# Designing a nanobody against UPF0102 protein A3Q40_01365

The target is the bacterial UPF0102 protein A3Q40_01365, or possibly one domain of it. The binder is a 113-residue nanobody, numbered sequentially rather than by an antibody scheme.

Target sequence: MGRNANTAGDGRPVGYGQVDDRVARPDTRDLGRLGEDAAASFLTAIGLDVLARNWRSRHGEIDLVAADGTTVIFVEVKTRSGTAFGTPAEAVTPAKAARLHRLAGLWLAERSGPWVPVRFDIVEVLVADGVEPRITHLPGAF

Starting nanobody: DVQLQASGGGSVQAGGSLRLSCVASQNVSSFEAIGWYRQVPGSQRERVALIYMSQPIYAGSVEGRFTISRDNAKNSIYLQMNNLKPEDSAVYYCRAYDGKIYWGQGTQVTVSS

Here is the predicted structure of the unmutated complex.
Amino acid sequence: MGRNANTAGDGRPVGYGQVDDRVARPDTRDLGRLGEDAAASFLTAIGLDVLARNWRSRHGEIDLVAADGTTVIFVEVKTRSGTAFGTPAEAVTPAKAARLHRLAGLWLAERSGPWVPVRFDIVEVLVADGVEPRITHLPGAF
Amino acid sequence: DVQLQASGGGSVQAGGSLRLSCVASQNVSSFEAIGWYRQVPGSQRERVALIYMSQPIYAGSVEGRFTISRDNAKNSIYLQMNNLKPEDSAVYYCRAYDGKIYWGQGTQVTVSS
């Protein structure tokens, strides 16, 4: 004899109804995906091991996690669509950096083993039609 | 399947120059990344310089002293190494990447003080 809770059917999070409207904006999502794909390919091509993509927790997400030997590298991907007149790349704000540092701690806590060196990188990706993506890699940027 | 033939190593006094060559069995522009790594006995191979697509990328320790270049007509890449230091002594390896990793055999660089 089992009885379901009254939360069935209304367990939707606050603001979830706006997700449908946001899904109608594919250009921003497509640009982000292109940038992350290019960044992951770049990191792999230069010899790093990509350990995770779009790692999520209830506190936020990390774009990429990679390794260079024993050093774990948490990567923020900044993607722009490029023209000769594009805006300059934005820095990671102190608030975003603090959030990423906390998320890195959560990622590490899920692992067993000793503490490892960590680093926080920015990979900027400039995407333009018909050209190879342009990569700017800023090791230890935050 | 892919063959990489590295050459140009040797002995040189500090402050000197050497030029490494790597000849590939296919067009070097077909690789997503191609370049040079080095290894000192007892250490992991470390990246020195590579061309990612069309973009040259250098390790901080060699930036400004080393120049990587590509000659598609000769299926070759080169590493011009200037102002060499004893810590540049290592076995240098040519590496290519196209979804798989290909290594050439090493060429020894020895820089004496």

The target's site centres on a helical surface bearing F42, A45 and I46, beside strand residues I135 and H137 and loop residue E132. Every structure and binding outcome here comes from computation, not experiment. Each round alters the current lead, initially the starting nanobody, and is compared with it.

## The helix face

Round 1 combines A33->R in CDR1 with Y52->G in CDR2. Here's what the pair does to this binder: it sharply lowers predicted affinity. Originally, both residues rest on target A45, and Y52 also covers target F42 and I135. The variant cannot be placed reliably. Stripping away a ring and introducing a bulky charge could each disrupt this nonpolar patch.

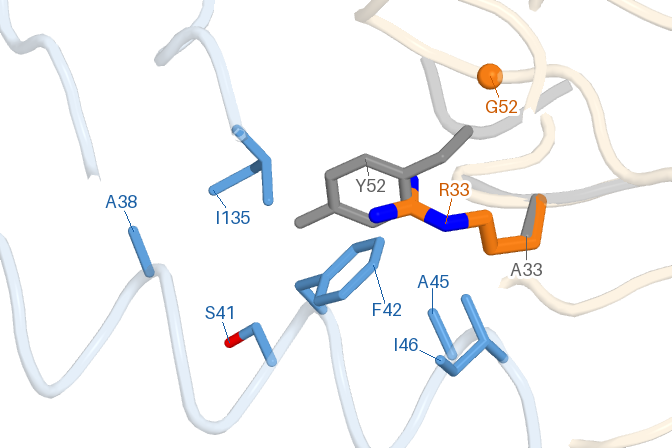
A33->R and Y52->G overlaid on the earlier pose near target F42, A45 and I135, with old side chains gray, new ones orange and target residues blue. Each close-up shows one of several predicted models, with close polar atoms joined by dashes; the text counts only contacts that most of the models share.

Round 2 makes Y97->R in CDR3. The thing to know about this change is that it greatly weakens the modelled interaction. The tyrosine lies against target A45, whereas the arginine variant has no dependable pose. A flexible, charged chain is probably a poor cover for alanine's methyl group.

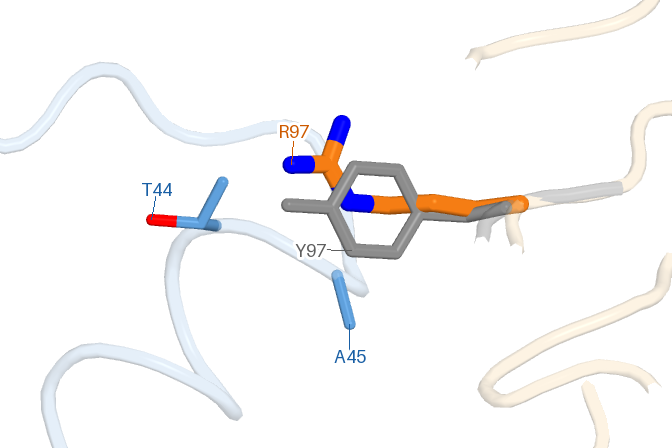
Y97->R beside target T44 and A45.

Round 3 pairs Y52->F with Q55->D, both in CDR2. In silico, they should lower affinity substantially. Binder Q55 hydrogen-bonds to the backbone of target I135; aspartate is shorter and lacks its amide donor. Phenylalanine keeps the ring but drops the hydroxyl. With the pose uncertain, either could be responsible.

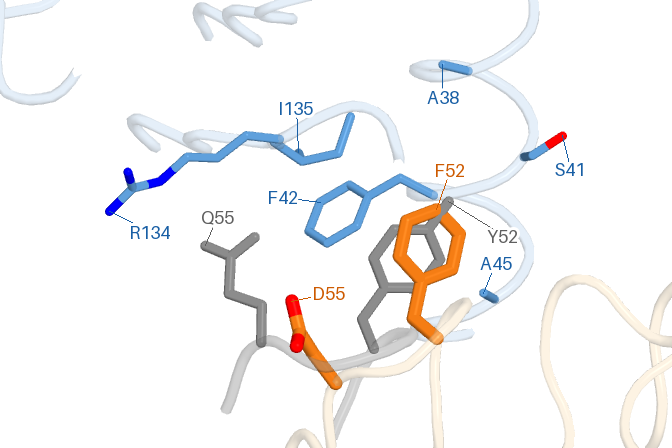
Y52->F and Q55->D near target F42, R134 and I135.

Round 4 joins A33->N with I57->L in CDR2. Together they seem to diminish predicted affinity severely. The lead sets A33 against target A45 and I57 against target F42, but no convincing complex emerges for the variant. Added polarity or altered branching may spoil the fit.

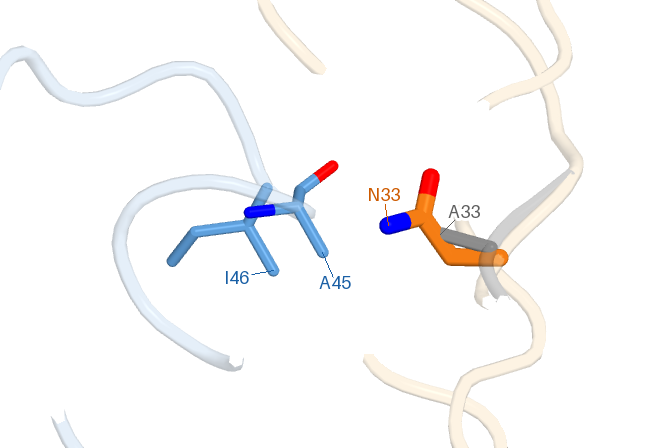
A33->N overlaid on the earlier pose beside target A45 and I46.

## CDR2 and CDR3

Round 5 tries Y52->L with Q55->Y. The computed verdict is much reduced binding, and the binder's placement becomes unclear. Leucine lacks the flat face that Y52 lays over target F42, while tyrosine may be unable to reproduce glutamine's bond to target I135.

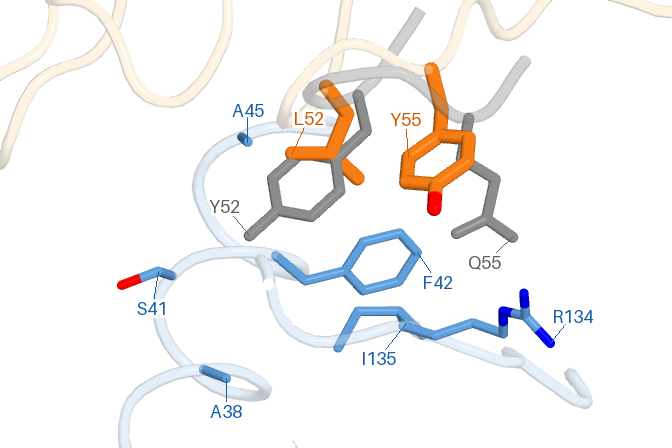
Y52->L and Q55->Y near target F42, R134 and I135.

Round 6 combines Y52->F with Y97->S. Once these changes are made, the predicted interaction is badly undermined. Both tyrosines contact target A45 in the lead, and the variant lacks a trustworthy pose. Serine gives up most of one packing surface, so phenylalanine's own effect remains unknown.

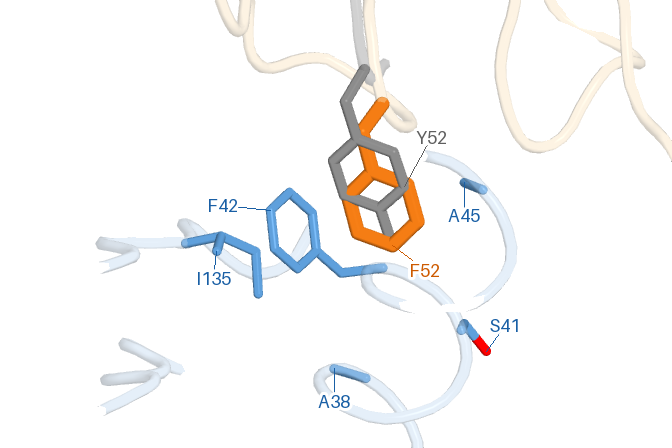
Y52->F near target F42, A45 and I135.

Round 7 makes R95->W in CDR3. Here's what it does: it lowers predicted affinity steeply, leaving no credible pose. Binder R95 hydrogen-bonds to the backbone of target A45, near the helix end, where carbonyl oxygens are often exposed. Rigid tryptophan probably cannot match arginine's reach and bonding geometry.

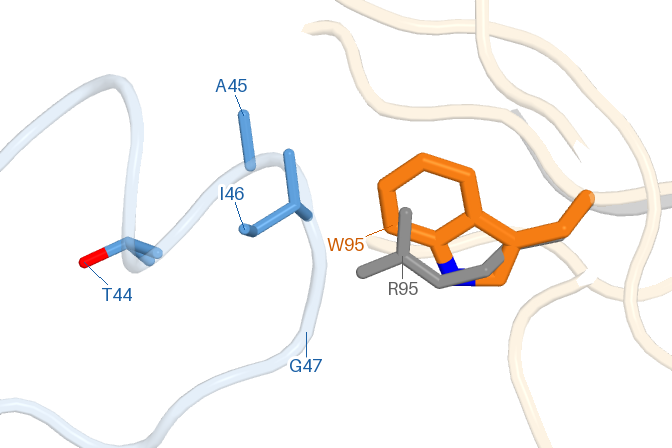
R95->W overlaid on the earlier pose near target A45, I46 and G47.

Round 8 makes M53->K in CDR2. The thing to know is that it strengthens the modelled interaction. Methionine merely rests against target E132, whereas lysine forms a salt bridge with it. The charge pairing apparently outweighs the loss of packing by binder E32 and A33 on target A45. K53 is carried forward in the current lead.

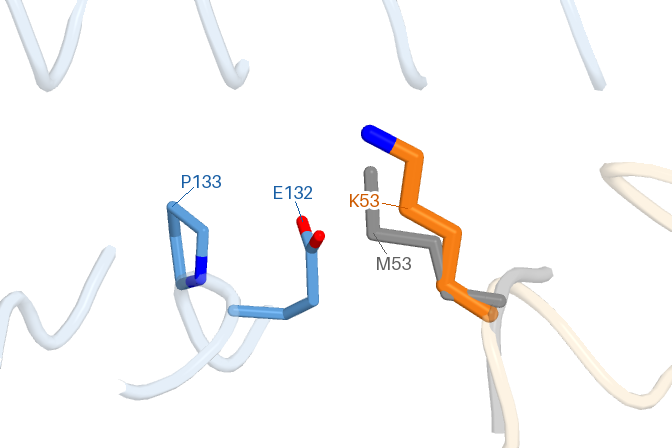
M53->K beside target E132 and P133.

## Around target A45

Round 9 tries Y97->I. In silico, this should lower affinity considerably. In the current lead, Y97 spans target T44 and A45. Isoleucine retains only A45, and although binder A33 regains its contact there, the result suggests that hydrophobicity cannot substitute for tyrosine's shape.

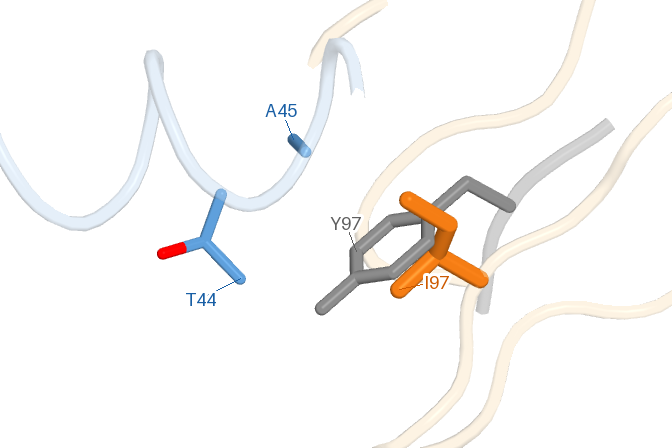
Y97->I beside target T44 and A45.

Round 10 makes A33->W. This seems to diminish predicted affinity drastically. The alanine only grazes target A45, yet the tryptophan variant has no reliable placement. A light contact need not mean there is room for a large ring.

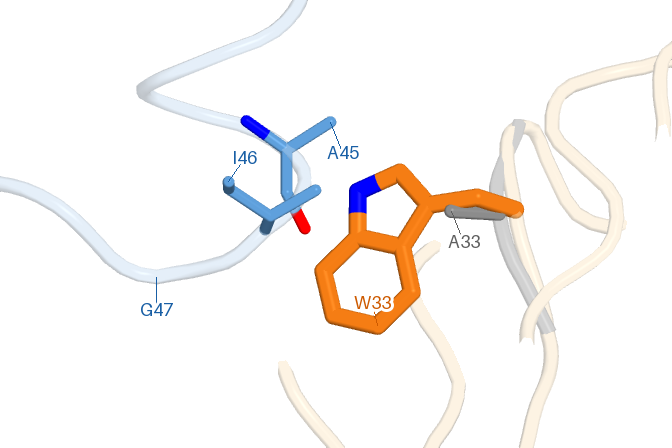
A33->W overlaid on the earlier pose near target A45, I46 and G47.

Round 11 tries Y97->Q. The computed verdict is greatly reduced binding. Glutamine keeps the packing on target T44 and A45 and adds hydrogen bonds to the backbone of target S41 and A45. Binder Y37 gains backbone bonds and A33 gains packing, while binder R47 loses its bond to target H137. These contacts do not readily explain the drop.

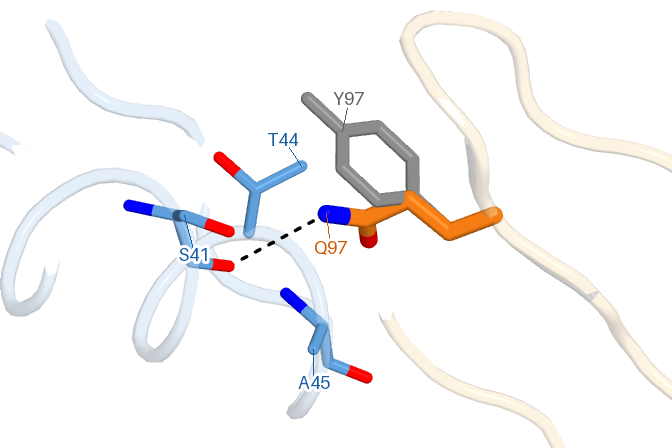
Y97->Q near target S41, T44 and A45, with the old binder overlaid on the new pose.

Round 12 pairs E32->L in CDR1 with Y52->W. Once both are made, the modelled interaction is severely undermined and the pose is unresolved. E32 only brushes target S41 and A45, while Y52 fits against target F42, A45 and I135. Tryptophan may crowd that space, though leucine could contribute.

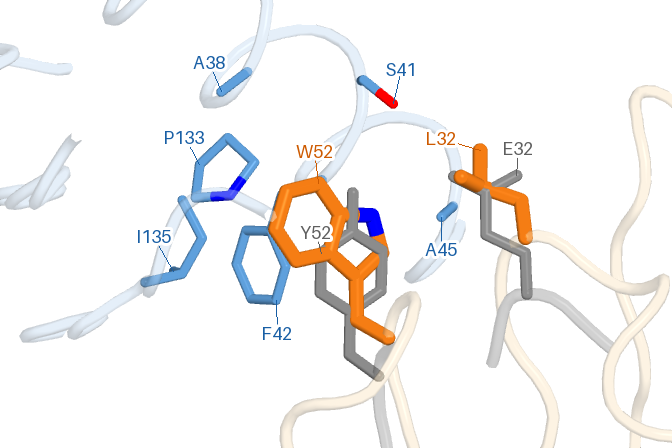
E32->L and Y52->W near target S41, F42, A45 and I135.

## The neighbouring strand and the helix end

Round 13 combines I57->F with I101->T in CDR3. Here's what the pair does: it raises predicted affinity. Isoleucine at 57 reaches only target F42, while phenylalanine extends to target I135 and H137. Binder E32 and A33 settle back onto target A45, Y97 leaves target T44, and binder R47 trades its bond to target H137 for the backbone of target I46.

Neither residue at 101 touches the target consistently, so the broader ring is the likelier cause, although it is not tested alone. Both changes join the current lead.

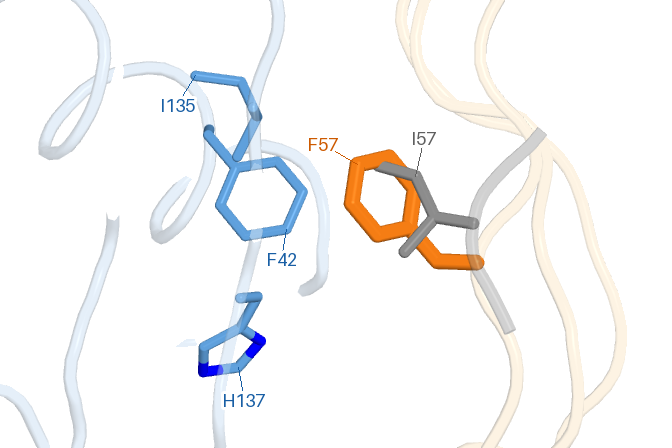
I57->F beside target F42, I135 and H137.

Round 14 makes R95->K and Y97->F. The thing to know about this conservative pair is that it weakens the modelled interaction. Phenylalanine still covers target A45, but lysine loses arginine's backbone bond and scarcely reaches the helix end. That loss may matter, as may the missing hydroxyl. A new bond from the backbone of binder S54 to target E132 does not compensate.

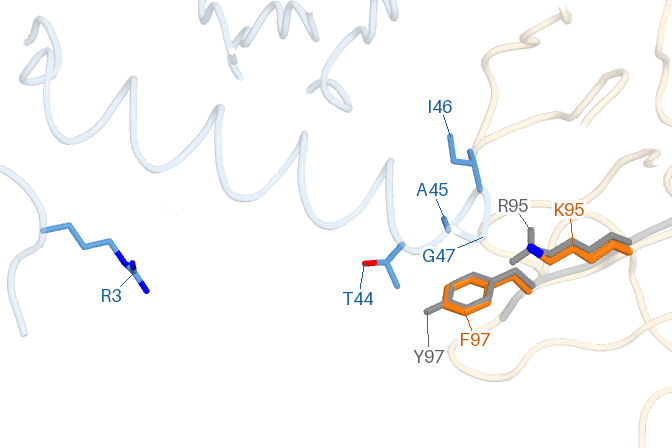
R95->K and Y97->F near target T44, A45, I46 and G47.

Round 15 pairs E32->D with F57->H. In silico, they should leave affinity about the same. Aspartate loses steady contact with target A45, and histidine keeps target F42 and I135 but not H137. Binder R47 bonds to H137 instead, abandoning target I46 and its salt bridge with target D68. These exchanges may roughly balance, and the current lead stands.

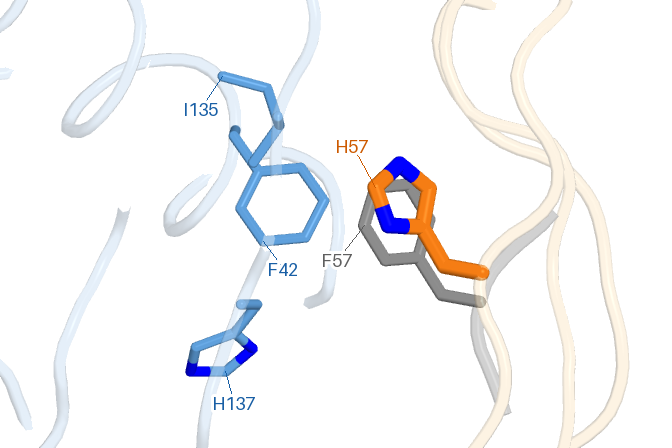
F57->H beside target F42, I135 and H137.

Round 16 tries A33->M with Y97->A. They seem to diminish predicted affinity sharply. Methionine maintains the contact with target A45, but alanine at 97 hardly reaches it, and binder R47 loses target I46 and D68. Removing the ring is a plausible cause, though methionine's bulk may also interfere.

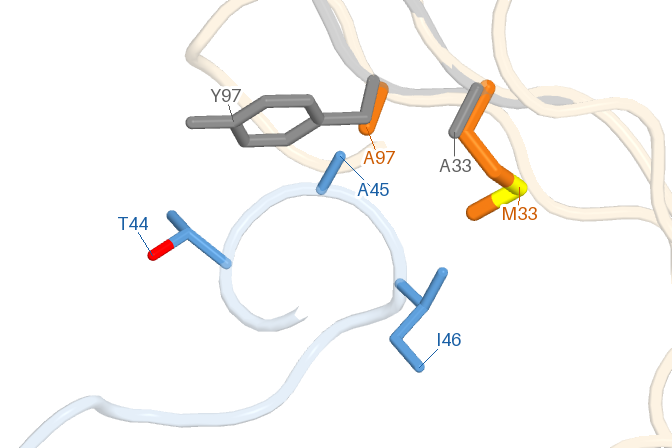
A33->M and Y97->A near target T44, A45 and I46.

Round 17 combines Y52->H with R95->L. The computed verdict is far poorer binding, without a dependable pose. Histidine offers a smaller, more polar ring to target F42, A45 and I135, and leucine's side chain cannot hydrogen-bond to target A45. Either could account for the result.

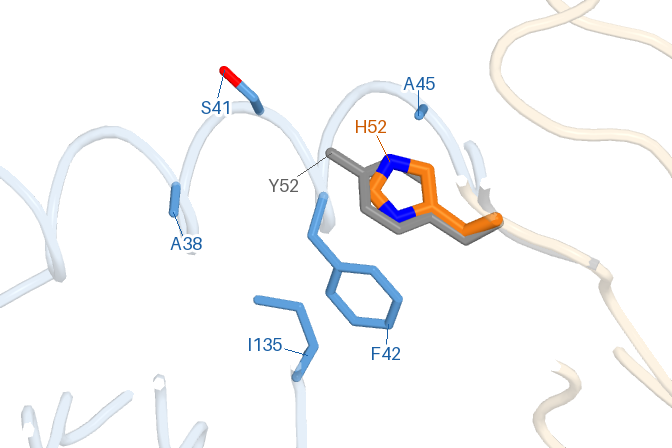
Y52->H overlaid on the earlier pose near target F42, A45 and I135.

Round 18 pairs F57->Y with R95->Q. Once they are made, the predicted interaction is heavily undermined, and the placement is uncertain. Tyrosine adds a hydroxyl to the ring lying on target F42, I135 and H137. Glutamine may be too short for arginine's bond to target A45, so tyrosine cannot be singled out.

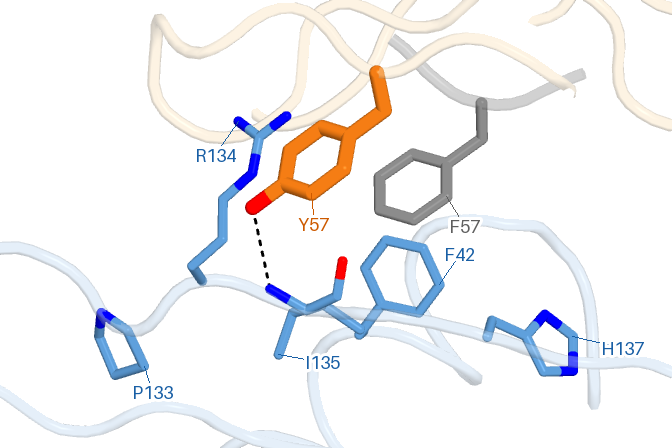
F57->Y near target F42, I135 and H137.

## The assembled interface

The best design comes from round 13 and carries M53->K, I57->F and I101->T. It has a confidently modelled interface and is predicted to bind far better than the starting nanobody.

Final nanobody: DVQLQASGGGSVQAGGSLRLSCVASQNVSSFEAIGWYRQVPGSQRERVALIYKSQPFYAGSVEGRFTISRDNAKNSIYLQMNNLKPEDSAVYYCRAYDGKTYWGQGTQVTVSS

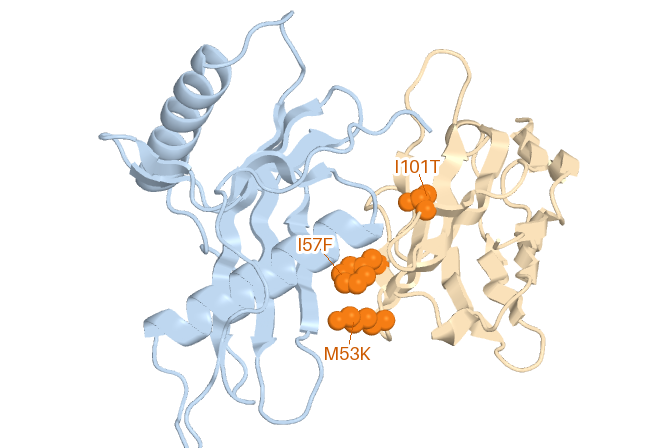
The final complex, with the target pale blue, the binder pale orange and side chains that differ from the start as orange spheres.

## What this target wants

The predictions favor aromatic cover for the target's nonpolar patch: binder Y52 over F42, A45 and I135, Y97 over A45, and F57 across F42, I135 and H137. Histidine at 57 appears tolerable alongside D32. Every variant replacing Y52 fares much worse, although each includes another change.

Around this patch, they favor well-placed polar groups. Binder K53 pairs with target E132, R95 bonds to the backbone of target A45, and Q55 to that of target I135. In the framework, Y37 and R47 bond to the backbone of target I46, L50 packs against that residue, R47 pairs with target D68, and Q44 bonds to target T70.

The predictions argue against bulk at binder position 33, replacing R95, or giving up the ring at 97, even for additional hydrogen bonds.